# Editing a Minibinder Against a Leucine-Rich Repeat Protein

The target is a leucine-rich repeat (LRR) protein from Flavobacteriaceae.

Target sequence: MKPLFLLLSFFLSIMSYSQTVEIPDKNFEKALIDLKIDSDQTVNGKILKSDVLKVVFLDISGKKIKNLKGIEAFTSLIFLDCSNNPLTYLDISQNIGLTAFSVISIM

Starting binder: QLNHNFDGNPKGAERVFEIEAEKLADKKENGELTDKDLAIGFSVFEIKKKLRKYYENSKDEDYLKKLVKELKEVLQ

A model of the two together, with the target as the first chain:
């Protein structure tokens, strides 16, 4: 019993430190690499959650991005420029630091 | 705080962007974020975008100096 509980607690701690965010749009992930946000520097459909938690300013304009899935993990985001992208879907409902003043979207 | 010669030094500008981002995030978390903070933050964001374009395109030294001066004025 005690060994199982300790193993579970250790596993949960490791999962917390290594959590990833799905970024299915390759151009979105590439933009994050170019901005030096993605520390693994590999387009693999995922980034570390720890890499995005402190991002306040994000300019991903003109990057041929179709899908911003993963943006919901940017919980500190205050200013976003996603203009000049062929976005088919944008959901910033979880990005509560953004306002109409602070979002530059749609072409 | 350690950026005494900020004028004409774009590496110093990057440190300023980091500091200002952290200030905004802290104020947002503490419920202290004001409209003035957002106006300054927007100006900082616009300058940061222009500085990135400088490195990608023009390399106009007079334009760089203008951007650095604008950043100082926004933050004074």
């Amino acid at each position: 019993m005690k060994p199982l509980f300790l193993l579970l607690s250790f596993f949960l701690s490791i999962m917390s430190y290594s959590q990833t965010v799905e970024i299915p749009d390759k151009n979105f992930e590439k933009a994050l690499i170019d901005l030096k946000i993605d520390s693994d520097q590999t387009v693999n459909g995922k980034i570390l959650k720890s890499d995005v938690l402190k991002v306040v300013f994000l300019d991903i304009s003109g990057k041929k991005i179709k899908n911003l899935k993963g943006i919901e993990a940017f919980t500190s985001l205050i200013f976003l420029d996603c203009s000049n992208n062929p976005l088919t879907y944008l959901d910033i409902s979880q990005n509560i630091g953004l306002t109409a003043f602070s979002v530059i979207s749609i072409m | 705080q350690l950026n005494h010669n900020f004028d004409g030094n774009p590496k110093g500008a990057e440190r300023v962007f980091e500091i200002e981002a952290e200030k905004l995030a802290d104020k947002k978390e503490n419920g202290e974020l004001t409209d003035k903070d957002l106006a300054i933050g927007f100006s900082v964001f616009e300058i940061k975008k222009k500085l990135r374009k400088y490195y990608e395109n023009s390399k106009d030294e007079d334009y760089l100096k203008k951007l650095v001066k604008e950043l100082k004025e926004v933050l004074q």

Every structure and binding outcome here comes from computation, not experiment.

## Round 1: L24I and F45W

Swapped into the starting design, L24I and F45W severely impair predicted binding. The binder's Phe45 lies across two target strands, contacting Phe57, Leu58, Asp59, Phe79, Leu80 and Asp81, and tryptophan keeps these partners. Binder Leu24 meets target Val56 and Phe57, whereas isoleucine keeps only Val56. Despite gains elsewhere, including a salt bridge, binder Lys28 leaves target Ile78, Ile96 and Gly97. The larger ring or the altered branching may shift the fit. The starting design remains the incumbent, the best so far.

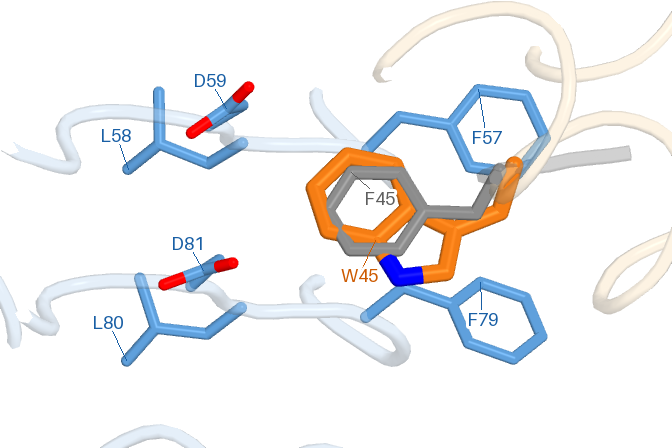
F45W, with the old side chain gray, the new one orange, and target residues including Phe57 and Phe79 blue. Each close-up shows one of several predicted models, with close polar atoms joined by dashes; the text counts only contacts that most of the models share.

## Round 2: F42L and E46Y

With F42L and E46Y, the complex is predicted to form far less readily. Binder Leu42 retains phenylalanine's partners, target Phe79 and Phe101. Binder Glu46 only grazes target Ile104, and tyrosine finds no lasting partner. These modest differences do not explain the large loss.

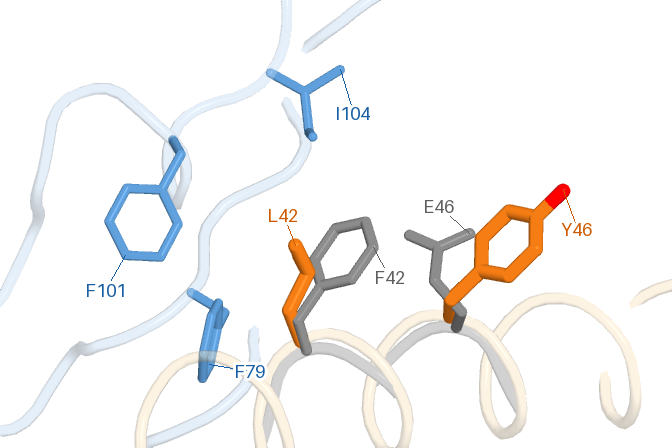
F42L and E46Y near target Phe79, Phe101 and Ile104.

## Round 3: N9S and L33F

N9S and L33F together seem favorable to predicted binding. Both lie in binder loops, and position 9 has no stable target contact before or after. Leu33 merely brushes target Ile78, while phenylalanine settles against it, plausibly burying more nonpolar surface. Binder Lys28 gains a hydrogen bond to the backbone of target Gly97, although the binder gives up some packing on target Val56, Ile96 and Phe101. Neither edit is tested alone, and both enter the new incumbent.

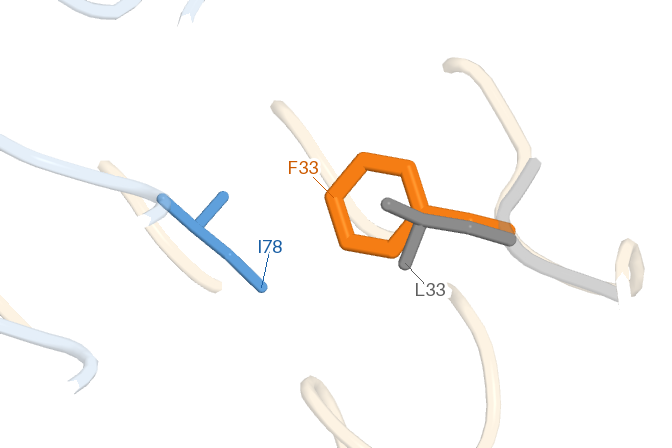
L33F beside target Ile78.

## Round 4: F17Y and L38F

For F17Y and L38F, the prediction is that binding worsens. Either ring at binder position 17 only skims target Phe57. Binder Leu38 rests on target Phe79, and phenylalanine additionally reaches Phe101 and Ser102, but binder Lys28 loses its hydrogen bond. Broader contact need not mean a better fit.

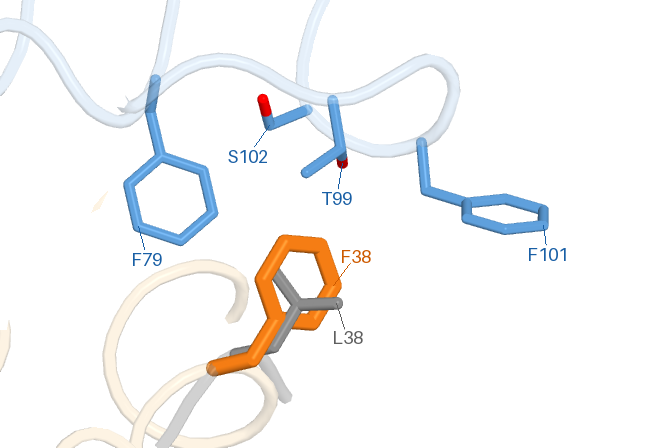
L38F among target Phe79, Thr99, Phe101 and Ser102.

## Round 5: F17I and L24I

After F17I and L24I, modelled binding moves downward from the incumbent. Binder position 17 stays marginal, while position 24, also on the first helix, trades firm contact with target Phe57 for glancing ones. Isoleucine branches closer to the backbone than leucine and, as in round 1, may reach that ring less well.

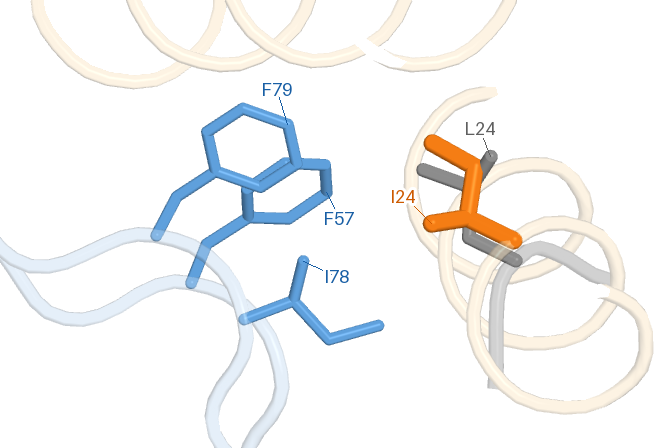
L24I near target Phe57, Ile78 and Phe79.

## Round 6: F45V and K49Y

Introduced into the incumbent, F45V and K49Y greatly weaken predicted binding. The variant has no reliable bound position, so only the old contacts offer clues. Valine is probably too short to span the strands under binder Phe45, and neutral tyrosine cannot replace the salt bridge from binder Lys49 to target Asp81.

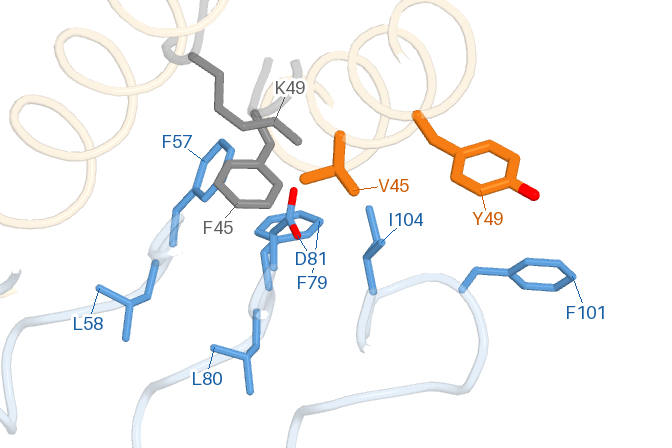
F45V and K49Y with target residues including Phe57, Phe79 and Asp81.

## Round 7: A21M and V44F

With A21M and V44F, the complex is expected to form much less readily, and its geometry is uncertain. Binder Ala21 and Val44 approach target Phe57 from different helices, with Ala21 also touching target Val56. Enlarging both may leave too little room for the target's ring.

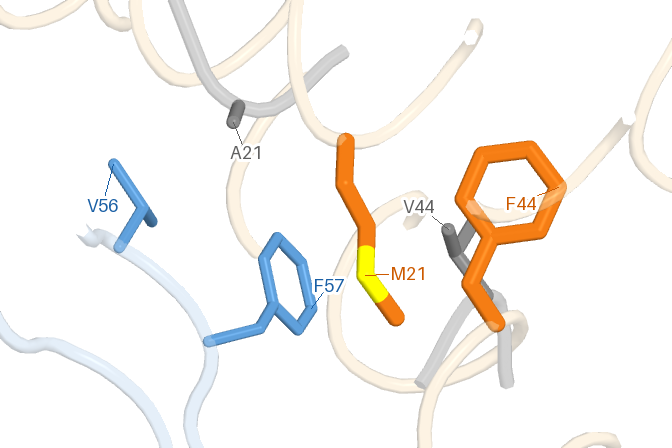
A21M and V44F around target Val56 and Phe57.

## Round 8: A21L and L24S

A21L and L24S appear highly unfavorable to computed binding, and no dependable arrangement emerges. Leucine may crowd the space that binder Ala21 fills, while small, polar serine probably cannot cover target Phe57 as binder Leu24 does.

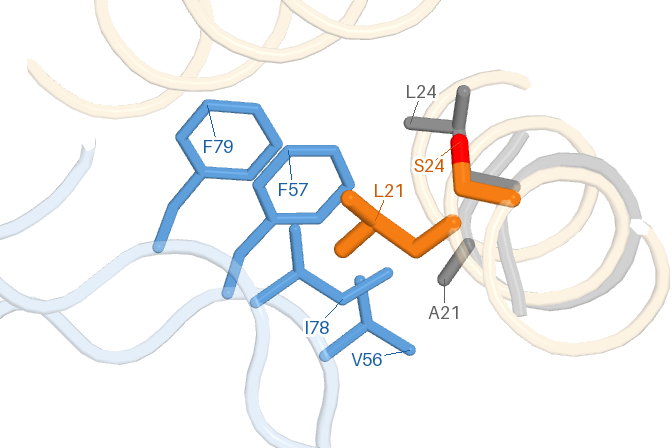
A21L and L24S overlaid on the incumbent's pose, with target Val56, Phe57, Ile78 and Phe79.

## Round 9: K49E and R52L

The predicted consequence of K49E and R52L is much poorer binding, with the binder's placement unresolved. Binder Lys49 sits by target Asp59 and Asp81, so glutamate probably turns attraction into repulsion. Replacing binder Arg52, which leans on target Leu35, removes another positive charge near this acidic patch.

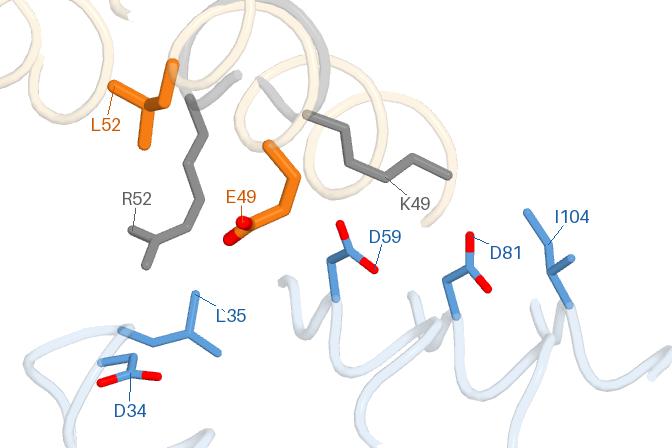
K49E and R52L overlaid on the incumbent's pose, near target Leu35, Asp59 and Asp81.

## Round 10: L24F and F45L

Modelled binding falls steeply after L24F and F45L. Binder Phe24 keeps target Phe57 and adds Phe79, but binder Leu45 lacks the old ring's contacts with target Leu58, Leu80 and Asp81. Binder Lys48 also leaves target Phe57, and binder Glu46 comes close to the like-charged target Asp81. Extra aromatic surface on the first helix apparently cannot offset these changes.

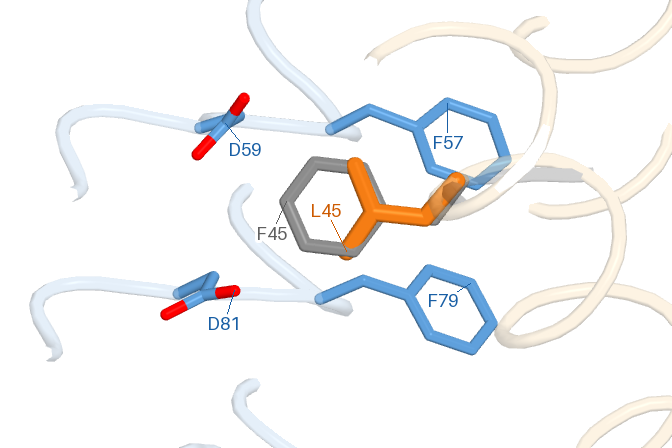
F45L with the incumbent overlaid on the new pose, beside target Phe57, Asp59, Phe79 and Asp81.

## Round 11: F17Y and F45T

Placed in the incumbent, F17Y and F45T sharply reduce predicted binding and leave the docking uncertain. Binder Phe17 is peripheral, so suspicion falls on position 45, where threonine offers little of phenylalanine's broad nonpolar face. F17Y may still contribute.

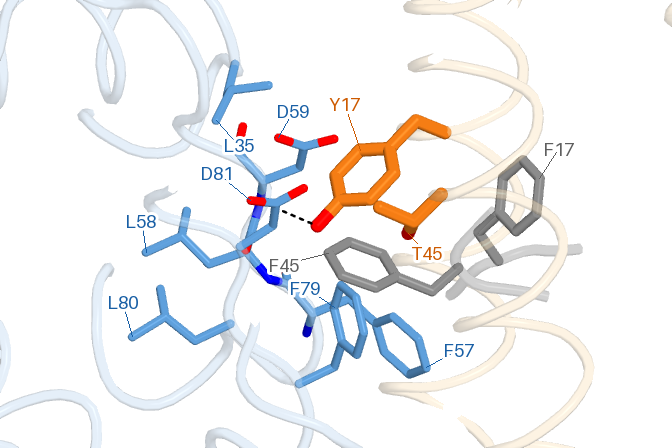
F45T and F17Y with target residues including Leu35, Phe57 and Phe79.

## Round 12: K28R and F45R

Following K28R and F45R, the modelled complex forms far less readily and has no trustworthy structure. Arginine at binder position 45 would bring a charge against target Phe57 and Phe79, probably costly to bury despite nearby aspartates. K28R conserves charge but might disturb the contacts with target Ile78 and Gly97.

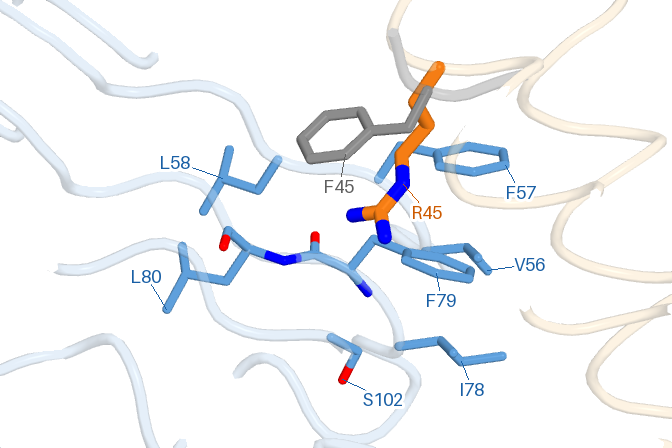
F45R overlaid on the incumbent's pose, near target Phe57, Leu58, Phe79 and Leu80.

## Round 13: G41I and F45H

G41I and F45H look strongly unfavorable to predicted binding, and the new contacts cannot be assigned. Binder Gly41 lies just within reach of target Phe57 and Phe79, so isoleucine may obstruct their approach. Histidine preserves a ring at binder position 45, but a smaller, more polar one.

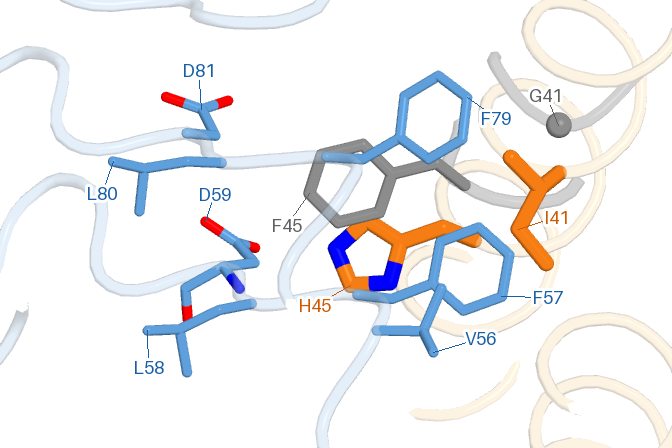
F45H and G41I overlaid on the incumbent's pose, near target Phe57, Asp59 and Phe79.

## Round 14: F42H and S58G

For F42H and S58G, the prediction is that binding improves. In the incumbent, Phe42 rests against target Ile104, whereas histidine only grazes target Phe79. Binder loop position 58 has no lasting target contact either way.

Elsewhere, binder Leu38, Lys49 and Arg52 gain packing on target Thr99, Asp81 and Asp59, respectively. Binder Arg52 leaves target Leu35, and binder Lys28 loses its hydrogen bond. The second helix may be seated better, though neither edit can be credited alone. Both carry forward into the new incumbent.

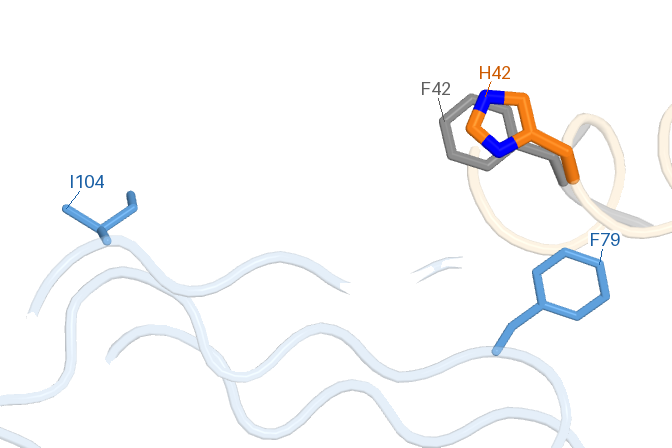
F42H near target Phe79 and Ile104.

## Round 15: G8D and K28L

Relative to this incumbent, computed binding declines after G8D and K28L. Binder loop position 8 remains without a stable partner. Binder Leu28 keeps target Ile78 but exchanges Gly97 for Phe101, and binder Leu38 loses target Thr99. Lysine may suit this edge better, or the loop may need glycine's flexibility.

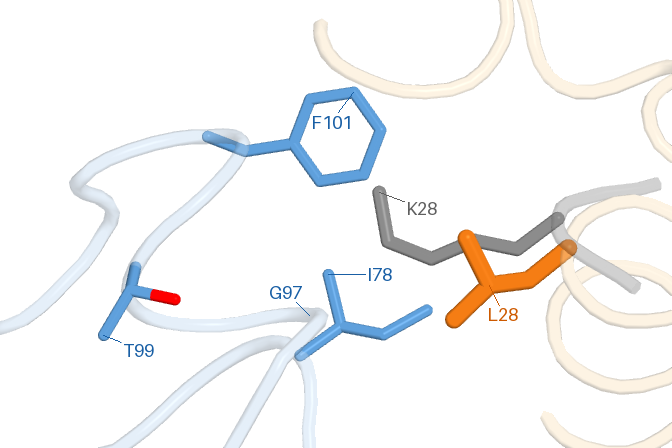
K28L among target Ile78, Gly97, Thr99 and Phe101.

## Round 16: K23Y and K28L

Swapped into the incumbent, K23Y and K28L greatly impair predicted binding. Binder position 23 engages the target in neither form, and Leu28 preserves lysine's packing on target Ile78 and Gly97. Binder Arg52, however, loses its packing on target Asp59 and its hydrogen bonds to target Ser61. These losses may matter, but the contacts do not reveal how the edits cause them.

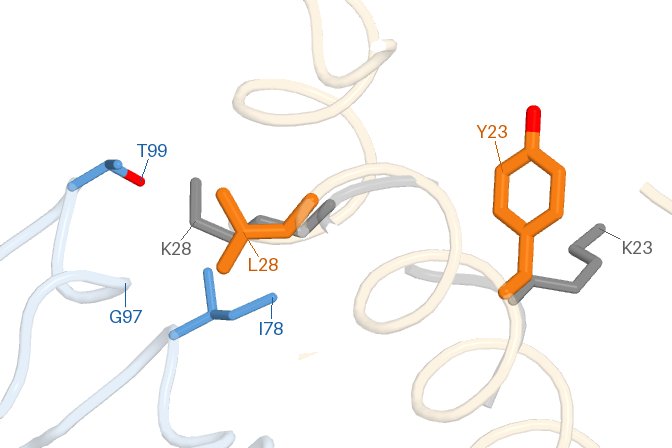
K28L and K23Y with target Ile78, Gly97 and Thr99.

## The resulting design and what the target favors

The best design is that of round 14. It carries N9S, L33F, F42H and S58G and is predicted to bind better than the start, with a confidently modelled interface.

Final binder: QLNHNFDGSPKGAERVFEIEAEKLADKKENGEFTDKDLAIGHSVFEIKKKLRKYYENGKDEDYLKKLVKELKEVLQ

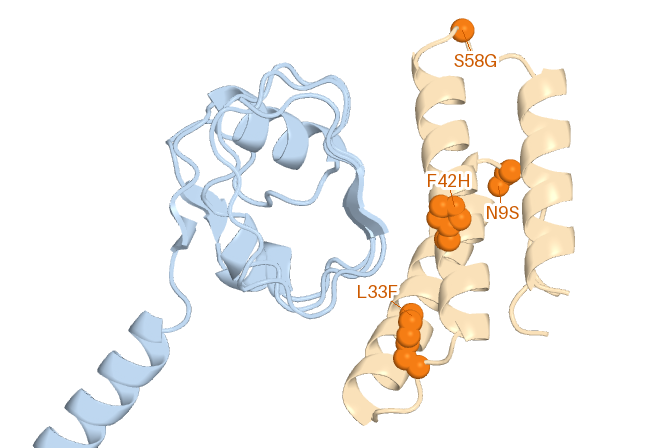
The final complex, with the target pale blue, the binder pale orange, and side chains that differ from the start as orange spheres.

The predictions favor a closely fitted nonpolar surface over target Phe57 and Phe79. Binder Phe45 is its center: every replacement tried fares far worse, although each comes with a second edit. Around it, small Ala21 and Val44, together with Leu24 and Lys48, enclose target Phe57, while binder Leu38 covers target Phe79 and Thr99.

At the edges, the predictions favor positively charged binder Lys49 and Arg52 for salt bridges to target Asp81 and Asp59, with the arginine also hydrogen bonding to target Ser61. The binder's long Lys28 and aromatic Phe33 cover target Ile78, and position 42 accepts the more polar histidine. The paired edits argue against adding bulk at binder positions 21, 41 and 44, reshaping Leu24, or removing positive charge opposite the target's aspartates.